# Editing a minibinder against archaeal V-type ATPase subunit F

The target was subunit F of an archaeal V-type H+-transporting ATPase, or possibly one domain of it.

Target sequence: MKVYAVGGATFVNGFILAGAEGVAVNTPEEAFKTIKELMGRPDVGLIIVSEDLSEKFRDELNDLRARKPTPLVYELSPPVGAPRKIDYRKLLRSVLGV

Starting design, a three-helix minibinder of 78 residues: SFDLFFIAVKVLERMAEHKPSMSRKERQIYIDVLKVLLKMVKNVLKNVKLSKVEREQYEELREVLEELIEALEEKMAQ

Folding the sequences together gives this model.
């Protein structure tokens, strides 16, 4: 199962450093074409797309997401505001239903 | 500071949101995605120069992901 990053070269290179796959693209049209191609691959579980690109085709992307349960397509934006502490244990319990 | 924390949190939130309606196949795909994210967290801990605070955050995330994956796999076996 693979994780793909789709975005500008700087965006993608950060994910490649962490061990993900990447496709560098320069336009929203290239990004959407790439996402559709990746969604057709059974070995792709997660697609992370730079939000500055995906905002241009969000409605079309949402239509695609609704038709297929996988891969997950996540539009990544920078965090807003100060760093926050995350209670991972509370989140873990929520996912597990306890 | 790279956003692996944020991505992991969003995956977990999506699982919690869809838990009642998820098929067995969908649950396995999410577990497989969590396993890739765990590998990415381990790669960051091994290969990236981190501040003390960042290292502690990534170590906690690694531990939580390991526990979650084990628990989800146990539930899938039921």
């Amino acid at each position: 199962m693979k994780v793909y990053a789709v975005g500008g070269a700087t965006f993608v290179n950060g994910f490649i450093l962490a061990g993900a796959e990447g496709v560098a693209v320069n336009t929203p049209e290239e990004a959407f074409k790439t996402i559709k191609e990746l969604m057709g691959r059974p070995d792709v579980g997660l697609i992370i797309v730079s939000e500055d690109l995906s905002e241009k085709f969000r409605d079309e992307l949402n239509d695609l997401r609704a038709r297929k349960p996988t891969p997950l397509v996540y539009e990544l934006s920078p965090p807003v505001g100060a760093p926050r502490k995350i209670d991972y244990r509370k989140l873990l319990r929520s996912v597990l239903g306890v | 500071s790279f956003d692996l924390f944020f991505i992991a949190v969003k995956v977990l939130e999506r699982m919690a949101e869809h838990k009642p309606s998820m098929s067995r196949k969908e649950r396995q795909i999410y577990i497989d995605v969590l396993k890739v994210l765990l590998k990415m967290v381990k790669n960051v801990l091994k290969n990236v120069k981190l501040s003390k605070v960042e290292r502690e955050q990534y170590e906690e995330l690694r531990e939580v992901l390991e526990e979650l994956i084990e628990a989800l796999e146990e539930k899938m076996a039921q």

The site on the target was largely hydrophobic. It combined strand residues (V3, L46, I48, L72, Y74), a helical patch around F15 and A18, a loop running through P79, P83 and I86, and a helix carrying Y88, R89, L91, L92, V95 and L96.

All structures and binding effects were computed with a model, and none was measured. In each round, edits were made on the template, the best design so far, and the variant was compared with it.

## Round 1: L12M + L68N

Binder L12, in helix 1, lay against target L91 and V95, while binder L68, in helix 3, met target L92 and L96. Predicted affinity was essentially unchanged, and the template stayed. M12 only grazed its two partners, and N68 kept L92 alone, so this patch appeared to tolerate some loosening.

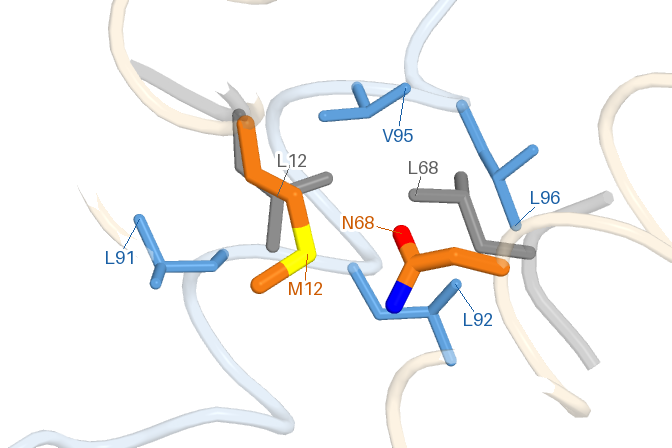
L12M and L68N beside target L91, L92, V95 and L96, with old side chains gray, new ones orange and target residues blue. Only one of the repeated predictions is pictured each time, with dashes for its possible hydrogen bonds; only those that persist from model to model count as bonds in the text.

## Round 2: K19L + M40V

Binder K19 hydrogen-bonded to the target backbone at V95 and L96, and M40, in binder helix 2, rested on target V3, A18 and A20. The pair was disfavored by the calculation and dropped. The complex could not be modelled reliably, leaving no contacts to read. Valine may have been too short to replace methionine, though leucine also gave up the lysine's hydrogen-bonding group.

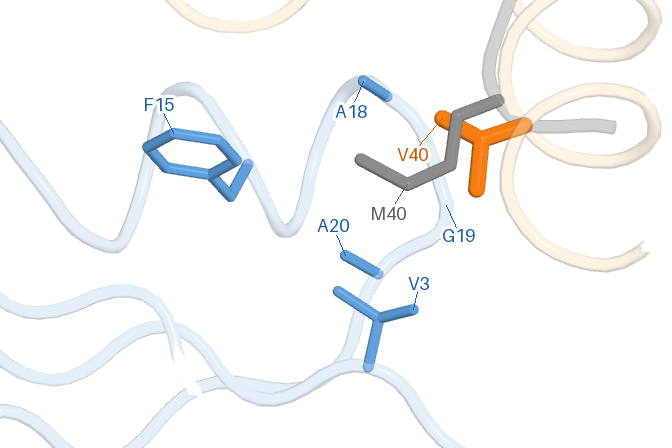
M40V with target V3, F15, A18 and A20.

## Round 3: F5E + M40Y

Binder F5 leaned on target Y88, and M40 occupied the target patch of V3, A18 and A20. This variant came out behind in the prediction and was set aside. Its placement on the target was uncertain. A charge at a nonpolar contact, a rigid ring in place of flexible methionine, or both could have been responsible.

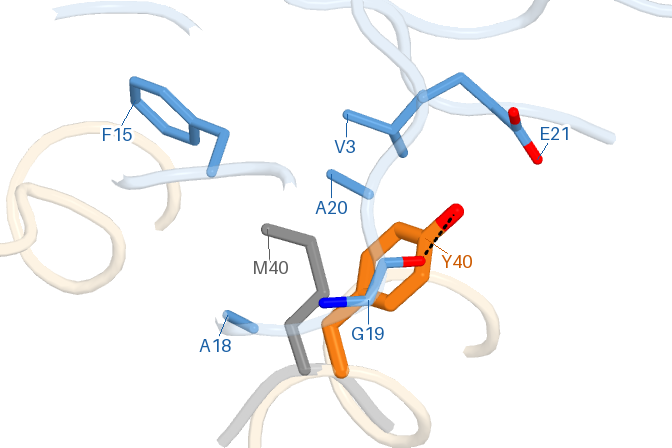
M40Y among target V3, F15, A18, A20 and E21.

## Round 4: F2I + D3Y + V36L

Binder F2 touched target G14 and F15, D3 touched target P79, and V36 sat on target M1 and V3. The calculation had no clear preference, so the template was retained. I2 moved to target P79 and P83, and Y3 spread over F11, F15, P78 and P79. L36 kept only V3, and binder V33 and M40 also lost contacts, so gains and losses may have cancelled.

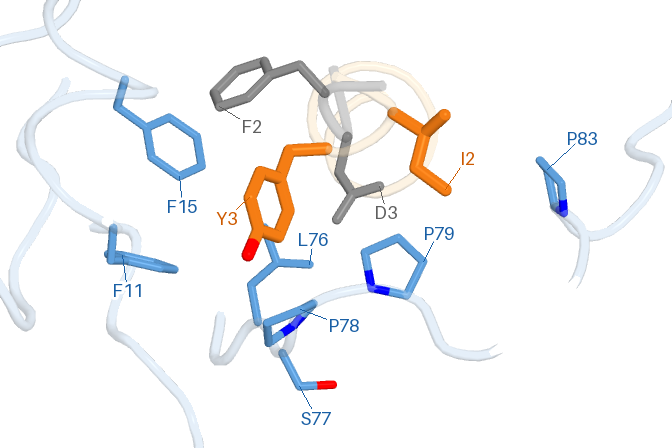
F2I and D3Y near target F11, F15, P78, P79 and P83.

## Round 5: D32A + V36Y

In binder helix 2, D32 contacted target M1, and V36 contacted both M1 and V3. Predicted affinity was lower, and neither edit was kept. No dependable binding geometry emerged. Since leucine had been tolerated at position 36, the bulkier tyrosine may have crowded the target's strands, but D32A could also have contributed.

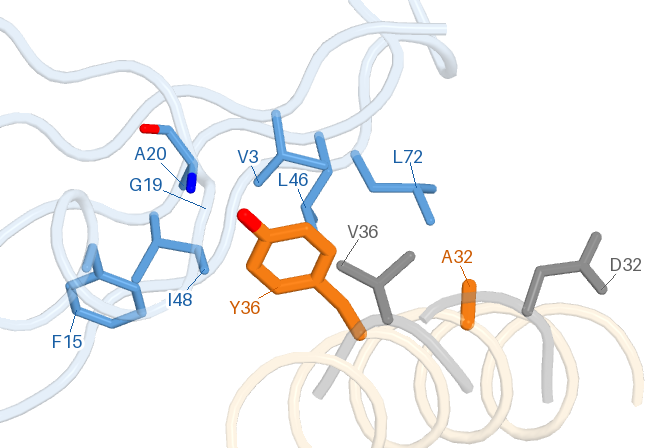
D32A and V36Y with target V3, F15, L46, I48 and L72.

## Round 6: F5I + Q57H

Binder F5 lay against target Y88, whereas Q57, in binder helix 3, had no consistent partner on the target. The pair was strongly favored by the calculation and became the template. H57 hydrogen-bonded to Y88 and nestled against both it and target P83, while I5 just brushed target I86 and Y88. Binder F2 shifted from target G14 and F15 to A82 and P83. The histidine offered a plausible explanation, although the smaller residue at position 5 may have made room for it.

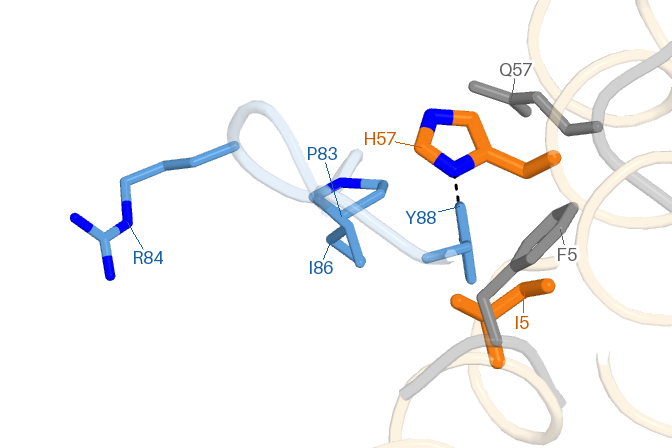
F5I and Q57H beside target P83, R84, I86 and Y88.

## Round 7: I5D + H57L

Binder I5 lightly touched target I86 and Y88, and H57 spanned target P83 and Y88, hydrogen-bonding to the latter. The variant came out far behind in the prediction and was discarded. L57 kept P83 but lost Y88, and D5 pressed against I86 and Y88. The likely costs were the missing hydrogen bond and a carboxylate in largely nonpolar surroundings.

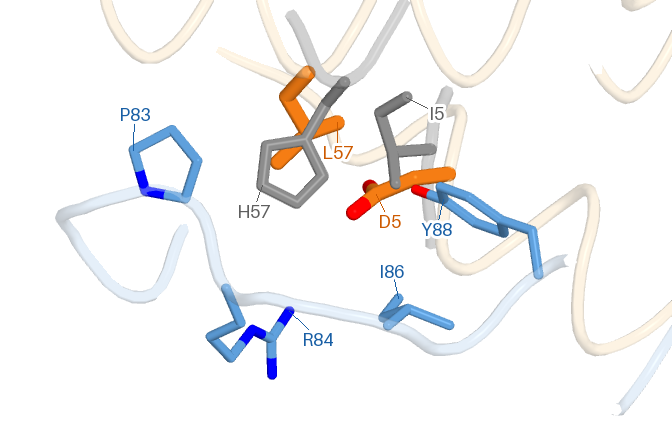
I5D and H57L with target P83, R84, I86 and Y88.

## Round 8: F2H + V9M + V11Y

Binder F2 met target A82 and P83, V9 met target I86 and L91, and V11 met target L72. Predicted affinity stayed level, and so the template remained. All three replacements held those partners, with Y11 adding target L46. Binder H57 gained a hydrogen bond to the P83 backbone, but it, Y30 and M40 each lost some packing, which perhaps offset the additions.

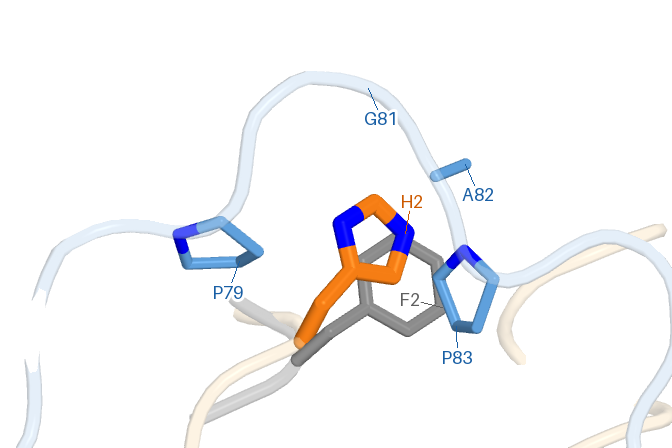
F2H next to target P79, G81, A82 and P83.

## Round 9: L12F + A16L

Binder L12 rested on target L91 and V95, and A16, one turn along, on target S94 and V95. Together the edits were expected to reduce affinity sharply, and they were not kept. F12 retained only L91, L16 kept both partners, and binder K19 lost its packing on V95 and its hydrogen bond to target L96. Two enlarged neighbors may have wedged the helices apart.

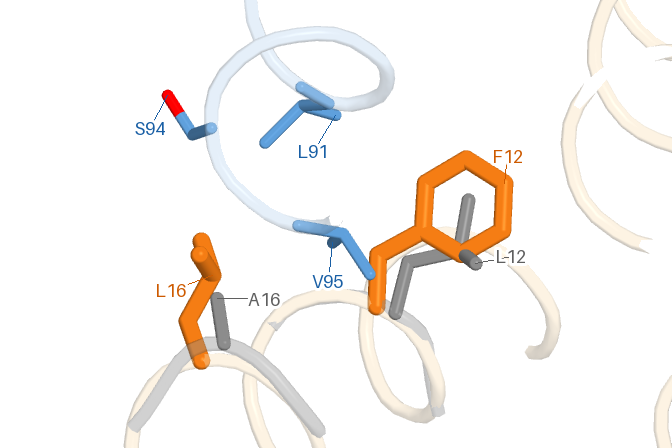
L12F and A16L facing target L91, S94 and V95.

## Round 10: L12E + E67N

Binder L12 contacted target L91 and V95, while E67 formed a salt bridge with target R89 and touched L92. The calculation heavily disfavored this variant, leaving the template in place. No trustworthy arrangement of the complex was obtained. Burying a glutamate against aliphatic side chains was probably costly, and neutral asparagine could not preserve the salt bridge.

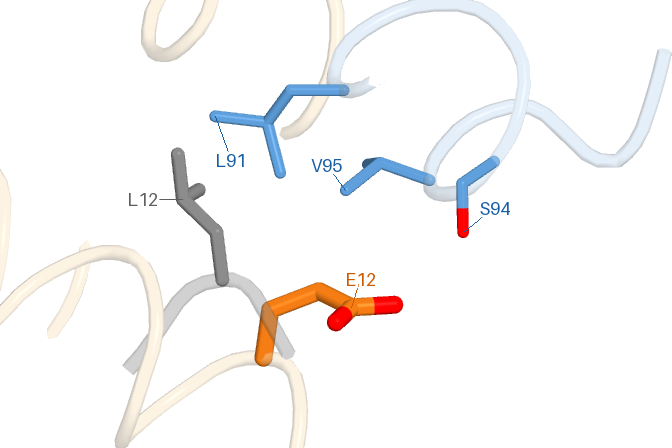
L12E with target L91, S94 and V95.

## Round 11: D3A + L12M

Binder D3 sat against target F15 and L76, and L12 against target L91 and V95. Predicted affinity was higher, and both edits entered the template. A3 only skimmed its partners, M12 held both of its own, and binder Y30 gained a hydrogen bond to the backbone of target P69. Removing a charge from a hydrophobic spot may have helped, given that L12M had been part of a neutral pair in round 1, but neither edit was tested alone.

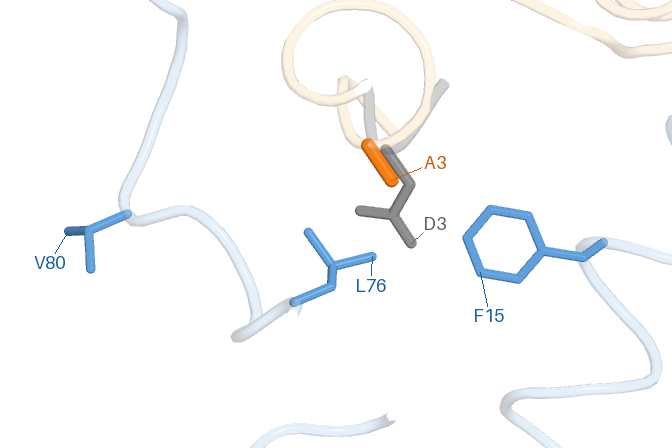
D3A near target F15, L76 and V80.

## Round 12: R14F + N43M

Binder R14 lay along target L72, and N43 hydrogen-bonded to the backbone of target A18. The variant came out about even in the prediction and was not adopted. F14 still met L72, and M43 made a nonpolar contact with A18, which may have compensated for the lost hydrogen bond.

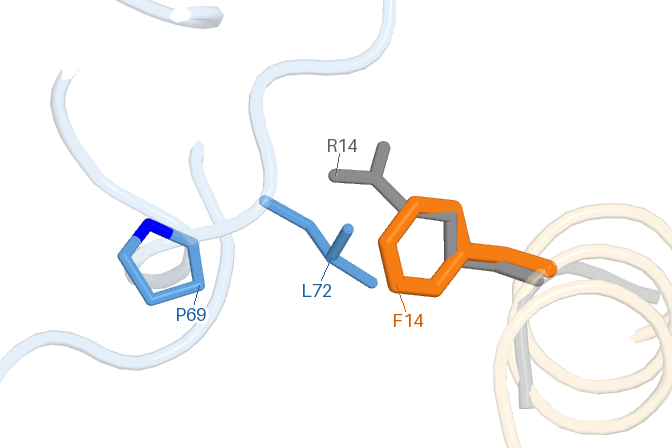
R14F beside target P69 and L72.

## Round 13: K75E

K75, in binder helix 3, donated a hydrogen bond to the backbone of target L96. The charge reversal was expected to enhance affinity and was carried forward. E75 scarcely reached L96, while binder K19 regained its packing against target V95. The gain belonged to this single edit, but the contacts did not readily explain it.

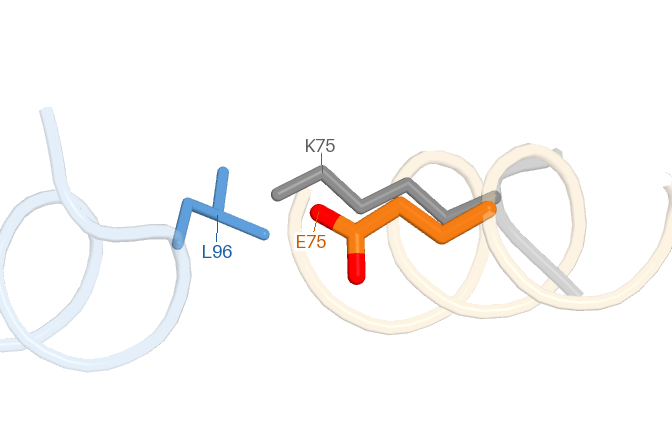
K75E with target L96.

## Round 14: I7L + R14D + V44I

Binder I7 contacted target F15, I48 and Y74, R14 contacted target L72, and V44 just reached target A18. The trio came out ahead in the prediction and became the template. L7 kept I48 and Y74, D14 lay against Y74 and hydrogen-bonded to it, and I44 settled on target L17 and A18. Binder V11 also moved from L72 to Y74. The new hydrogen bond and the fuller packing at position 44 were both plausible contributors.

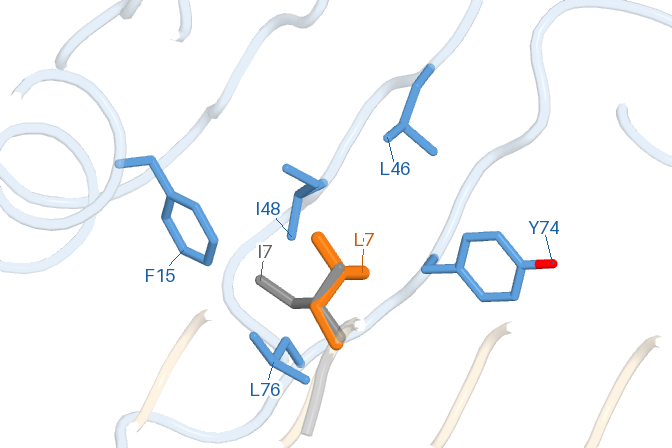
I7L among target F15, L46, I48, Y74 and L76.

## Round 15: S1F + K19Y

Binder S1 had no lasting target contact, while K19 touched target V95 and hydrogen-bonded to its backbone. The pair was disfavored by the calculation, so the template stood. F1 reached target G14 and F15, but Y19 found no stable partner. Losing V95 altogether may have outweighed the new packing, or F1 may itself have been unhelpful.

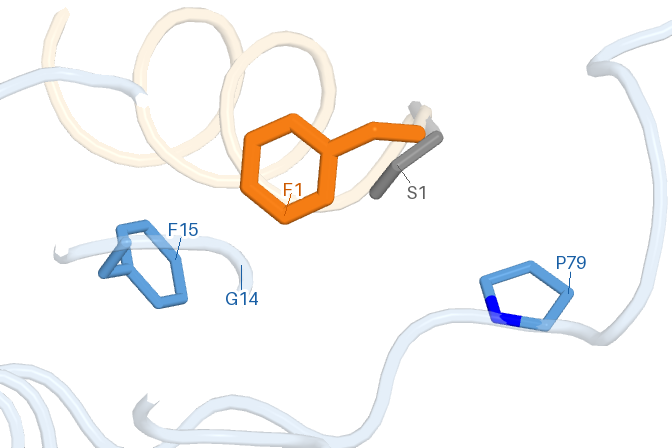
S1F near target G14, F15 and P79.

## Round 16: F6I + K19M

Binder F6 rested on target P79 and P83, and K19 held target V95 through packing and a backbone hydrogen bond. Predicted affinity hardly moved, and the template was kept. I6 retained both prolines and added target L76, while M19 only brushed V95. The lysine's hydrogen bond therefore seemed dispensable, at least alongside F6I.

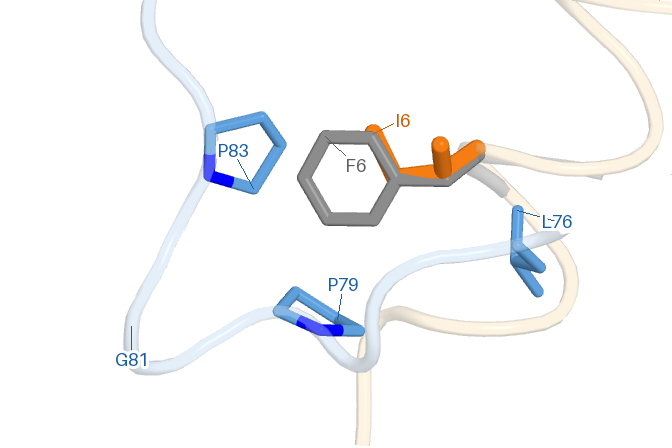
F6I with target L76, P79, G81 and P83.

## The best design and what the predictions favored

The round 14 variant was the best overall, with far higher predicted affinity than the start. It carried D3A + F5I + I7L + L12M + R14D + V44I + Q57H + K75E.

Final sequence: SFALIFLAVKVMEDMAEHKPSMSRKERQIYIDVLKVLLKMVKNILKNVKLSKVEREHYEELREVLEELIEALEEEMAQ

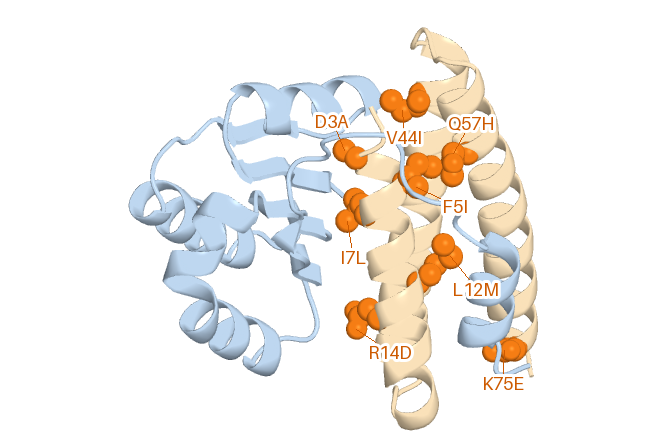
The whole final complex, with the target pale blue, the binder pale orange and side chains that differ from the start shown as orange spheres.

The predictions favored a broad hydrophobic face with carefully sized side chains. Binder V9, M12, M15, A16, L68, A71 and L72 covered the target's L91 to L96 stretch. Binder L7, V33, V36, M40 and I44 covered the strands and the A18 patch, while F2 and F6 lay on the loop around target P83.

Polar groups suited the target's tyrosines. The largest predicted gain came with H57 hydrogen-bonding to target Y88 beside a compact, nonpolar I5, and a further gain included D14 bonding to target Y74. Binder E63 and E67 supplied acidic partners for target R89. Alanine was part of a favored pair at position 3, and glutamate was preferred to lysine at 75.

The disfavored variants all combined edits, so their warnings were tentative. They argued against acidic residues at binder positions 5 and 12, added bulk at 12 and 16 together, tyrosine at 36, valine or tyrosine at 40, and aromatic residues at 1 and 19 together. They also argued for keeping the binder's polar partners for target Y88 and R89.